The binder covered a patch of allophanate hydrolase made of two proline-bearing loops and the helical surface beside them, including an alanine-rich stretch at the end of the chain.

Target sequence: MTATETALFVVGAHRQGQPLNHELTSRGARLAGTLRTTPDYRLHALATNPPKPGLVRVASGGAAIEGELWTLAEAALGSFAAALPQPMALVRVTLEDGRGVVGFTCEAVALAGAPDISSHGSWPAYLADAAR

Starting minibinder, 93 residues: MEELREVIKKYVKLLLQVKEGDLKAWAIVSVFAAEAEPLAEGSPRITELLYEFFEAVYYFYEDDAAKKDEKAKEEFREEIRRLGDRILEEIGR

In silico complex, binder last:
Amino acid sequence: MTATETALFVVGAHRQGQPLNHELTSRGARLAGTLRTTPDYRLHALATNPPKPGLVRVASGGAAIEGELWTLAEAALGSFAAALPQPMALVRVTLEDGRGVVGFTCEAVALAGAPDISSHGSWPAYLADAAR
Amino acid sequence: MEELREVIKKYVKLLLQVKEGDLKAWAIVSVFAAEAEPLAEGSPRITELLYEFFEAVYYFYEDDAAKKDEKAKEEFREEIRRLGDRILEEIGR
């Protein structure tokens, strides 16, 4: 019996070509596409170990942040969510095509002192620049 | 697979040279994963070994005590060489 499918929007280490992508693919998740949020978000570099992206919705002065939409069974999303470390959280994210989907955000406490990296457009772009 | 062999050698060397700065190590692993994964060409075994490597690096740098312990750092460098060699051996099969 096939479980109900849902979608997850990811912006960081779980993206295709990023170090933890296998945590999605091992749960049977499939890439549905690359797209951006509405221009209502900011992206921060959290001072966690390892460093993580903090995607947050803002009332004004936002940017469109690139991420990936993955499809997976609802049970797989449940197990994924249960394994998330602090300060990561899941929230409804509005995408540029008008869809509202489950996606990443972070706890507010993690934003203190976290550089705003929205000008890079995405977490992989930020890391590529930092690797130079 | 020839290109993948060179990518592995490049990033093993770069990771062995990281002296400090947690962001530099994460950035190197992220770029390594992005370059290497497509080159595995869907091989399940190569892909498995690559993610074993990426996760070993990722979780070592998550351990604040290990990053400050010279013995643990040396053991990690040996592990990185070993994991890199395993992938290179699999490519040569």
């Amino acid at each position: 019996m096939t479980a109900t499918e849902t979608a997850l929007f990811v912006v960081g280490a779980h993206r295709q070509g990023q170090p933890l992508n296998h945590e999605l693919t091992s749960r049977g998740a499939r890439l549905a596409g690359t797209l951006r949020t509405t221009p209502d978000y900011r992206l921060h570099a959290l001072a966690t170990n390892p460093p993580k992206p903090g995607l947050v919705r803002v009332a004004s002065g936002g940017a469109a942040i690139e991420g990936e939409l993955w499809t997976l069974a609802e049970a797989a999303l449940g197990s994924f969510a249960a394994a998330l470390p602090q300060p990561m959280a899941l929230v409804r994210v509005t995408l540029e095509d008008g869809r509202g989907v489950v996606g990443f955000t972070c706890e507010a406490v993690a934003l203190a002192g976290a550089p705003d990296i929205s000008s890079h457009g995405s977490w992989p772009a930020y890391l590529a620049d930092a690797a130079r | 697979m020839e290109e993948l062999r060179e990518v592995i050698k490049k990033y093993v060397k770069l990771l062995l040279q990281v002296k400090e700065g947690d962001l530099k190590a994460w950035a190197i692993v992220s770029v390594f994963a992005a370059e290497a994964e497509p080159l595995a060409e869907g091989s399940p075994r190569i892909t498995e070994l690559l993610y074993e490597f990426f996760e070993a690096v990722y979780y070592f740098y998550e351990d604040d005590a290990a990053k400050k312990d010279e013995k643990a750092k040396e053991e990690f460098r040996e592990e990185i060489r070993r994991l890199g060699d395993r992938i290179l051996e699999e490519i040569g099969r």

Every structure and outcome here reflects a computed view of the interface, with nothing measured in a lab.

At the start, the binder's second and third helices lay across the target's loops around Pro19 and Pro50. The second also reached the target's terminal helix near Ala130, while the fourth hydrogen-bonded to target Asn49. Each candidate was built from, and compared with, the best design so far, called the reference.

The first candidate, A33T, was predicted to perform on par with the reference. Ala33, in the binder's second helix, rested against target Gln18 and Pro19. Threonine kept both contacts and added Gly17, so a slightly larger side chain fitted without evident benefit.

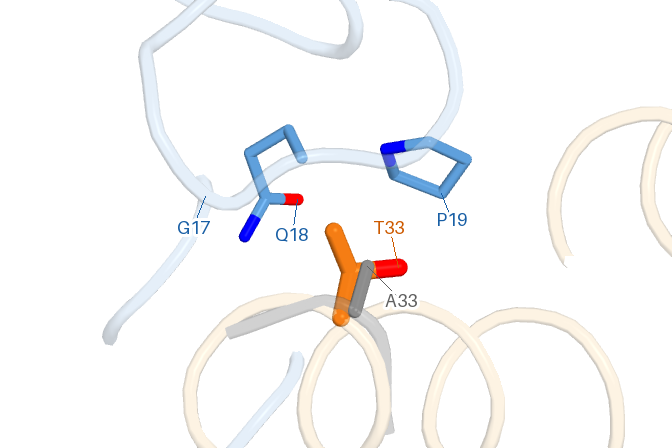
A33T beside target Gly17, Gln18 and Pro19, with the old side chain gray, the new one orange and target residues blue. Here and below, any dashes link polar atoms that lie close in one sampled model; a bond that most other predictions lack is treated as absent in the text.

With S30Y, predicted binding was preserved. The binder's serine had hydrogen-bonded to target Gln18. Tyrosine bonded to the target's Pro51 backbone instead and reached Ala13, Pro19 and Trp123, but binder Leu23 and Ala27 lost touch with target Ala130. Gains and losses may have cancelled, and serine stayed.

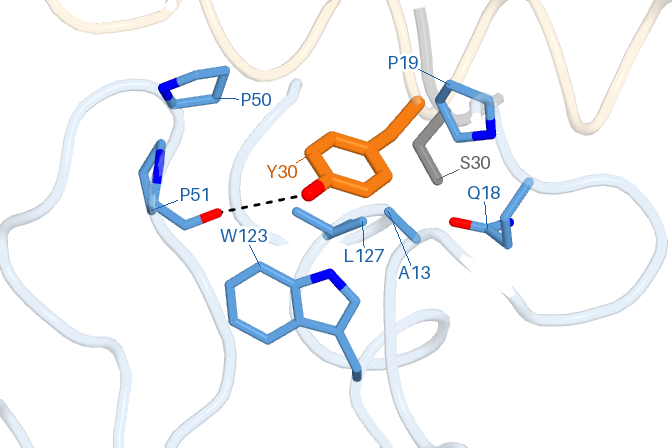
S30Y among target residues including Gln18, Pro19, Pro51 and Trp123.

With K24M in place, the modelled binder underperformed the reference. Lys24, in the binder's second helix, only grazed target Ala130, Ala131 and Arg132, yet the methionine version could not be placed reliably on the target. Such light contacts did not explain the loss.

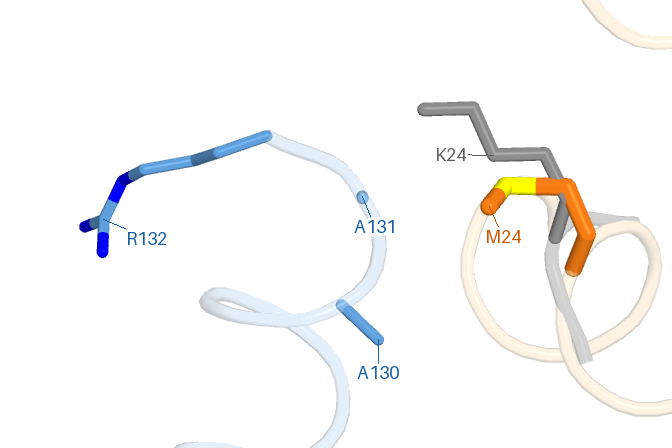
K24M near target Ala130, Ala131 and Arg132.

E55D was expected to improve binding greatly. Glutamate in the binder's third helix had merely brushed target Pro19, Leu20 and His22, whereas aspartate hydrogen-bonded to His22. Being one carbon shorter probably put the carboxylate at a better distance from the histidine ring. Binder Trp26 also gained contact with target Pro19, although binder Tyr51 lost some packing and Tyr59 lost its bond to target Glu23. This candidate became the reference.

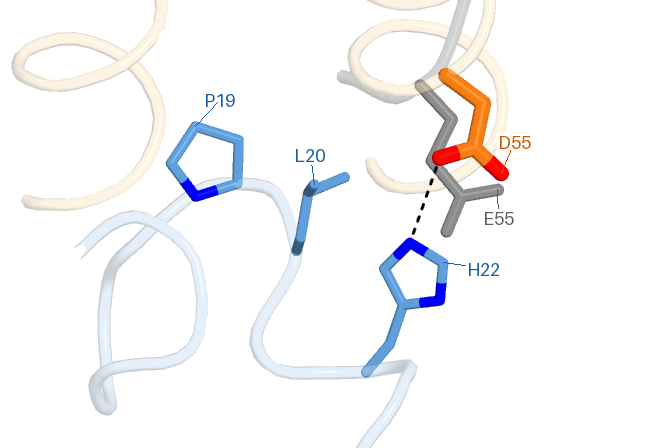
E55D with target Pro19, Leu20 and His22.

After A33Y, the binder was predicted to hold the target far more loosely. The alanine had fitted against target Gln18 and Pro19, and with tyrosine no convincing bound arrangement emerged. A space that accepted threonine was apparently too tight for an aromatic ring.

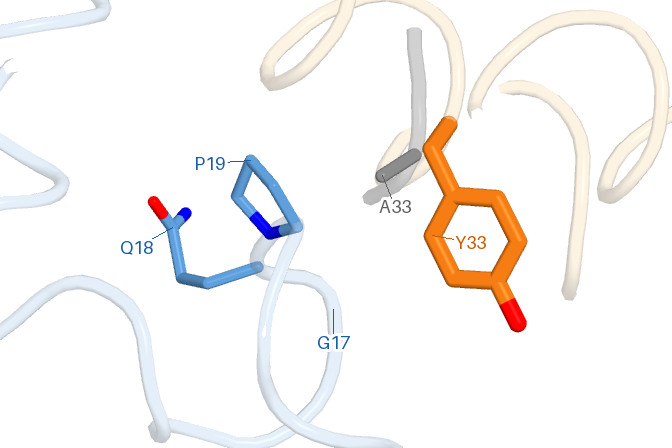
A33Y beside target Gly17, Gln18 and Pro19.

The binder with L23I fell short of the reference in the prediction. Leucine, early in the second helix, touched target Pro51, Tyr126 and Ala130, while isoleucine retained only Pro51. The two are equally large, but branching nearer the backbone seemed to prevent the side chain from bridging loop and helix.

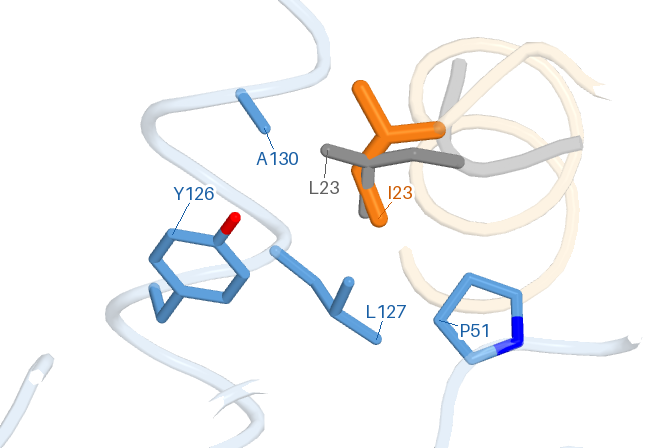
L23I with target Pro51, Tyr126, Leu127 and Ala130.

Against the target, the Y61M candidate was computed to perform far better than the reference. The third-helix tyrosine had hardly met target Asn49 and Pro50, but methionine settled onto Pro50. A flexible, nonpolar chain could plausibly follow the proline's surface where a rigid ring could not. Y61M was carried forward with E55D.

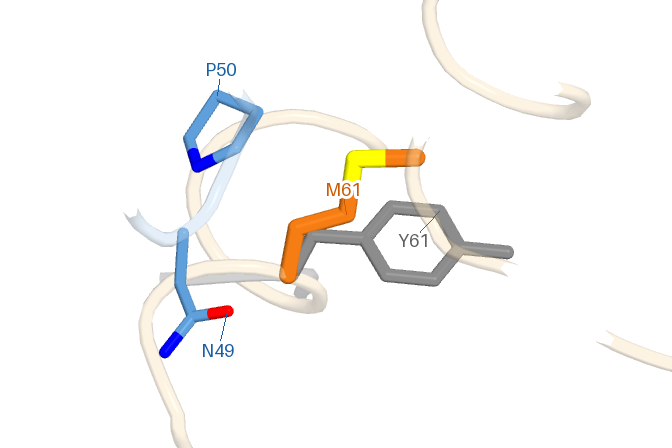
Y61M next to target Asn49 and Pro50.

Y51N enhanced predicted binding. Both tyrosine and asparagine at this third-helix position lay against target His22, so the contacts offered no clear reason. A compact polar side chain may simply have suited that spot better. The substitution joined the reference.

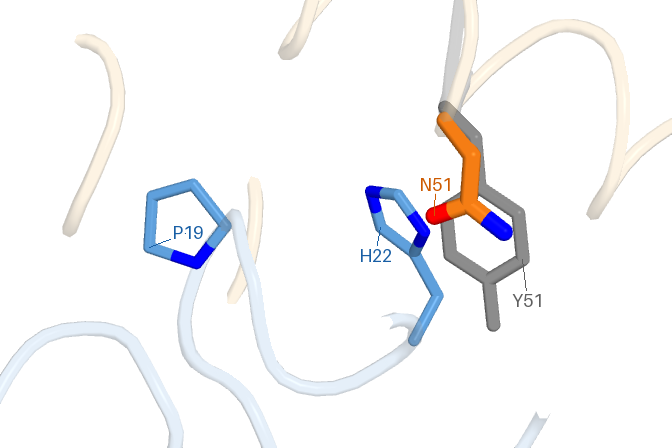
Y51N with target Pro19 and His22.

With K67V in place, the modelled binder matched the reference. Valine could not keep the lysine's hydrogen bond from the fourth helix to target Asn49, and binder Asp64 lost its bond there too. Binder Asp22 and the Met61 backbone bonded to that asparagine instead, perhaps compensating. The reference was unchanged.

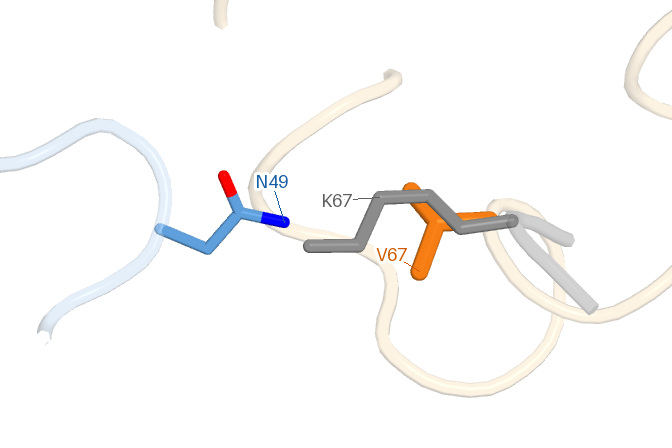
K67V near target Asn49.

F54A was expected to weaken binding severely. Phe54, in the binder's third helix, had pressed against target Pro19, and trimming it to a methyl group left no dependable model of the complex. Aromatic faces pair well with proline rings, and this pairing probably anchored the helix.

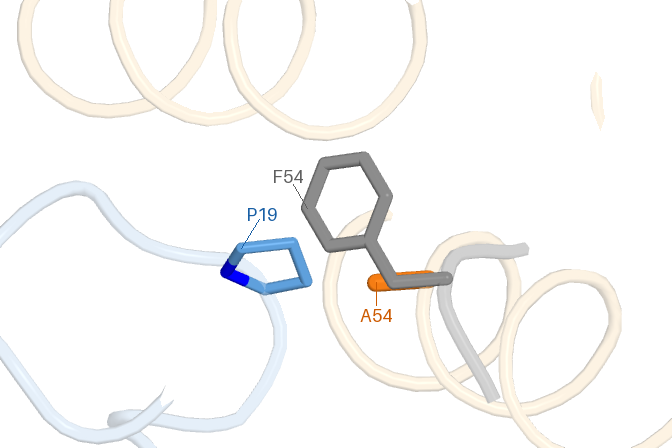
F54A beside target Pro19.

After G21F, D22G and K67V together, the binder was predicted to grip the target more tightly. In the binder's loop, Gly21 had made no lasting contact, whereas Phe21 hydrogen-bonded through its backbone to target Asn49. Binder position 22 stayed marginal. As before, binder positions 64 and 67 gave up their bonds to that asparagine and the Met61 backbone gained one. K67V alone had been neutral, which suggested that the loop changes mattered, though neither could be credited separately. All three entered the reference.

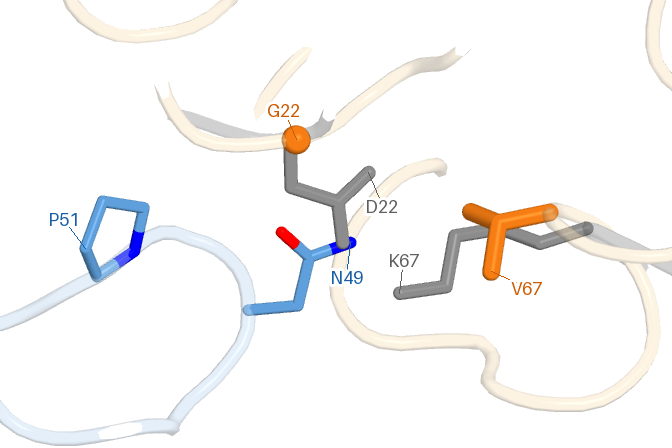
D22G and K67V with target Asn49 and Pro51.

The binder with A33Y, built on this new reference, fell far behind it in predicted binding. Tyrosine touched target Gly17 as well as Gln18 and Pro19, but the backbone hydrogen bond between binder Ala34 and target Gly17 disappeared, as did packing by binder Val31 and Glu37. The ring probably propped the helix away from the surface.

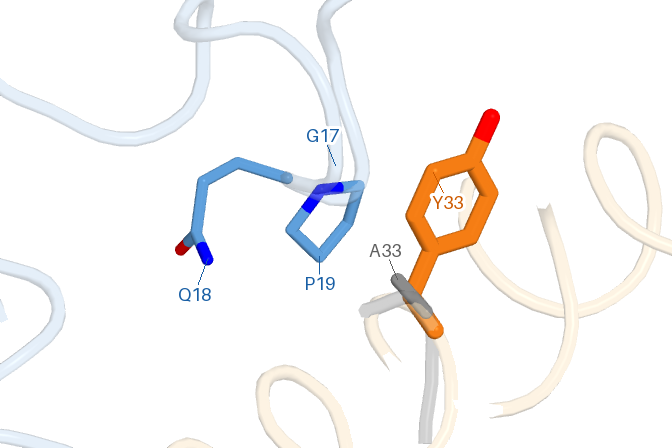
A33Y against target Gly17, Gln18 and Pro19.

The V29M candidate was computed to perform on par with the reference. Valine in the second helix sat on target Pro19, which methionine only skimmed. A new bond from binder Lys24 to the backbone of target Ala131 may have offset this, and valine was retained.

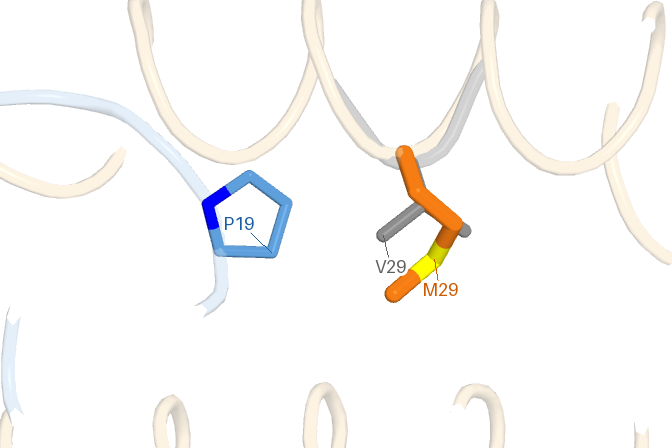
V29M beside target Pro19.

With F21I, A27K and M61Q combined, predicted binding diminished. Binder Ile21 kept the backbone bond to target Asn49, and binder Gln61 added a side-chain bond to it. Replacing binder Ala27 with lysine traded contact with target Ala131 for Tyr126, while binder Leu23 and Lys24 lost packing on the same terminal helix. That loss may have outweighed the polar gains, which included a salt bridge from binder Glu62 to target Lys52, but no single substitution could be blamed.

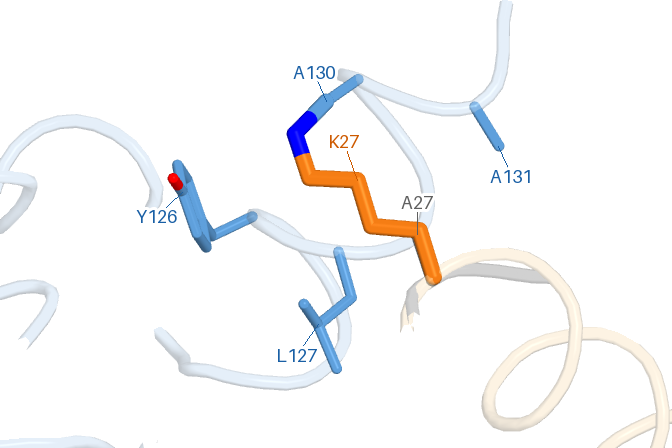
A27K with target Tyr126, Leu127, Ala130 and Ala131.

With K24H in place, the modelled binder underperformed the reference. By now binder Lys24 lay along target Ala131 and hydrogen-bonded to the Arg132 backbone. Histidine kept the packing but bonded to the target's Ala130 backbone instead. Since methionine had also fared worse, lysine's combination of reach and positive charge seemed to suit the end of the target chain.

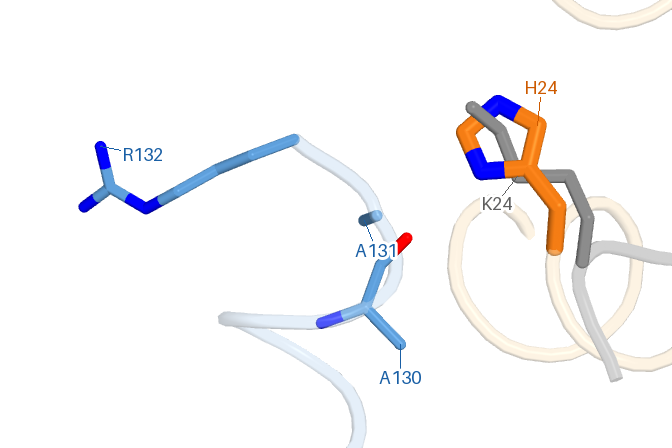
K24H near target Ala130, Ala131 and Arg132.

F21I alone was expected to leave binding as it was. Either residue bonded to target Asn49 through the binder's backbone, which would explain why the ring was dispensable. This also pointed to A27K, M61Q or the combination as the source of the earlier triple's decline. Phenylalanine stayed.

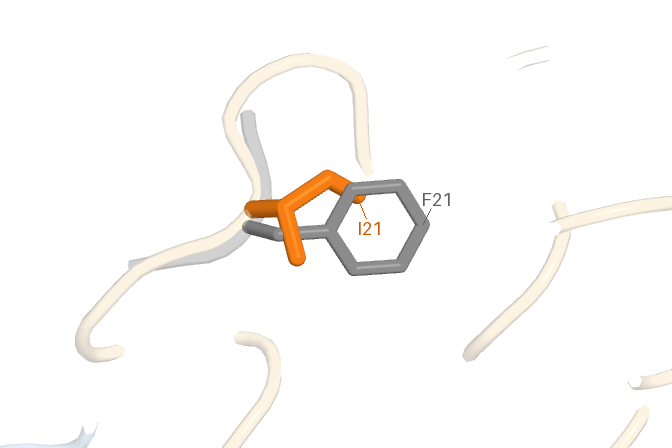
F21I, with no target residue close enough to be drawn.

After Y59N, the binder was predicted to hold on far more loosely. The third-helix tyrosine had only glanced off target Glu23, and asparagine made no consistent contact. Yet the binder shifted on the target, losing its Phe21 bond to target Asn49 and packing against target Ala130 and Ala131. The tyrosine may have steadied the binder's shape or orientation, since its direct contact hardly accounted for so large an effect.

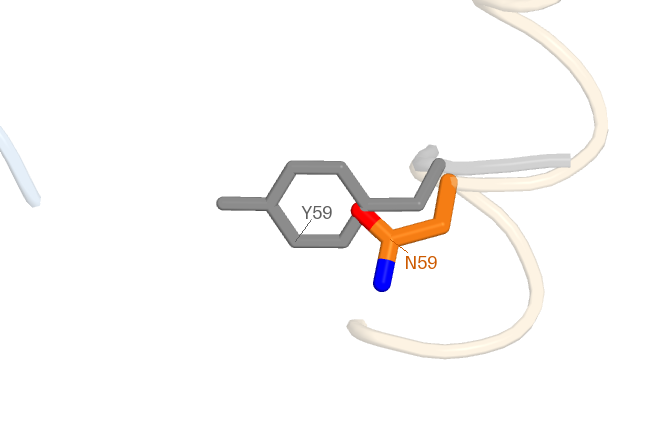
Y59N, with the old binder laid onto the new pose and no target residue close enough to be drawn.

The binder with E37Q matched the reference in the prediction. Glutamate in the second helix leaned on target Gly17, and glutamine did the same while adding hydrogen bonds to the backbone of Gly17 and Gln18. Such bonds compete with water, which may be why they brought no clear gain. The substitution was not kept.

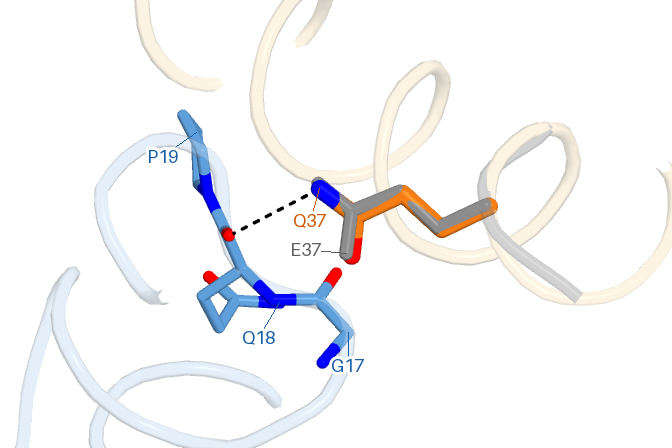
E37Q with target Gly17, Gln18 and Pro19.

Against the target, the E37K candidate was computed to perform about as well as the reference. Lysine kept the contact with target Gly17 and bonded to the Gln18 backbone, while binder Asn51 gained a bond to target His22. With negative, neutral and positive side chains faring alike, charge seemed unimportant here, and glutamate remained.

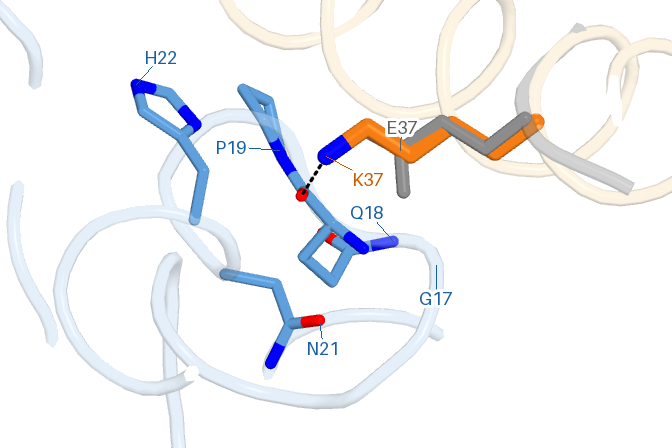
E37K near target Gly17, Gln18, Pro19, Asn21 and His22.

The best design overall carried G21F, D22G, Y51N, E55D, Y61M and K67V. Its interface was modelled with confidence, and its predicted binding was far better than that of the starting design.

Final sequence: MEELREVIKKYVKLLLQVKEFGLKAWAIVSVFAAEAEPLAEGSPRITELLNEFFDAVYYFMEDDAAVKDEKAKEEFREEIRRLGDRILEEIGR

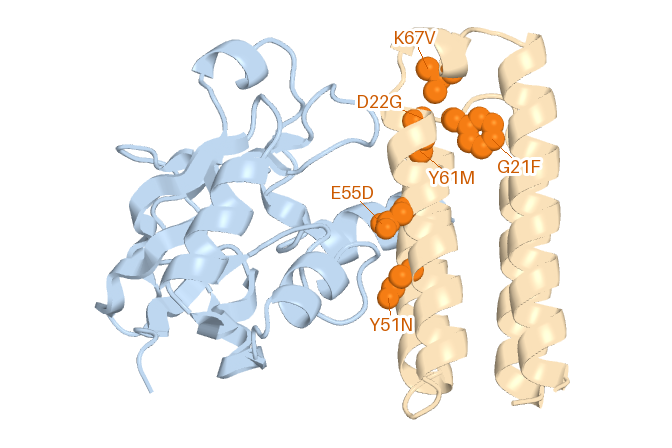
The final complex, with the target pale blue, the binder pale orange and side chains that differ from the start as orange spheres.

The predictions favored a binder that fitted closely around the target's prolines. That meant aromatic Phe54 on target Pro19 and flexible, nonpolar Met61 on target Pro50, with binder Trp26 and Tyr58, neither of them varied, spanning the two loops. At target His22 they preferred short polar side chains, the binder's Asp55 and Asn51, even though the aspartate sat near the like charge of target Glu23. Target Asn49 could be held by the binder's backbone at positions 21 and 61, while the end of the target chain was best served by the binder's Leu23 and Lys24.

The predictions argued against a bulky ring at binder position 33, removing the rings at 54 or 59, isoleucine at 23, and replacing the lysine at 24. Binder positions 29, 30 and 37 tolerated the substitutions tried, but extra contacts alone did not ensure better predicted binding.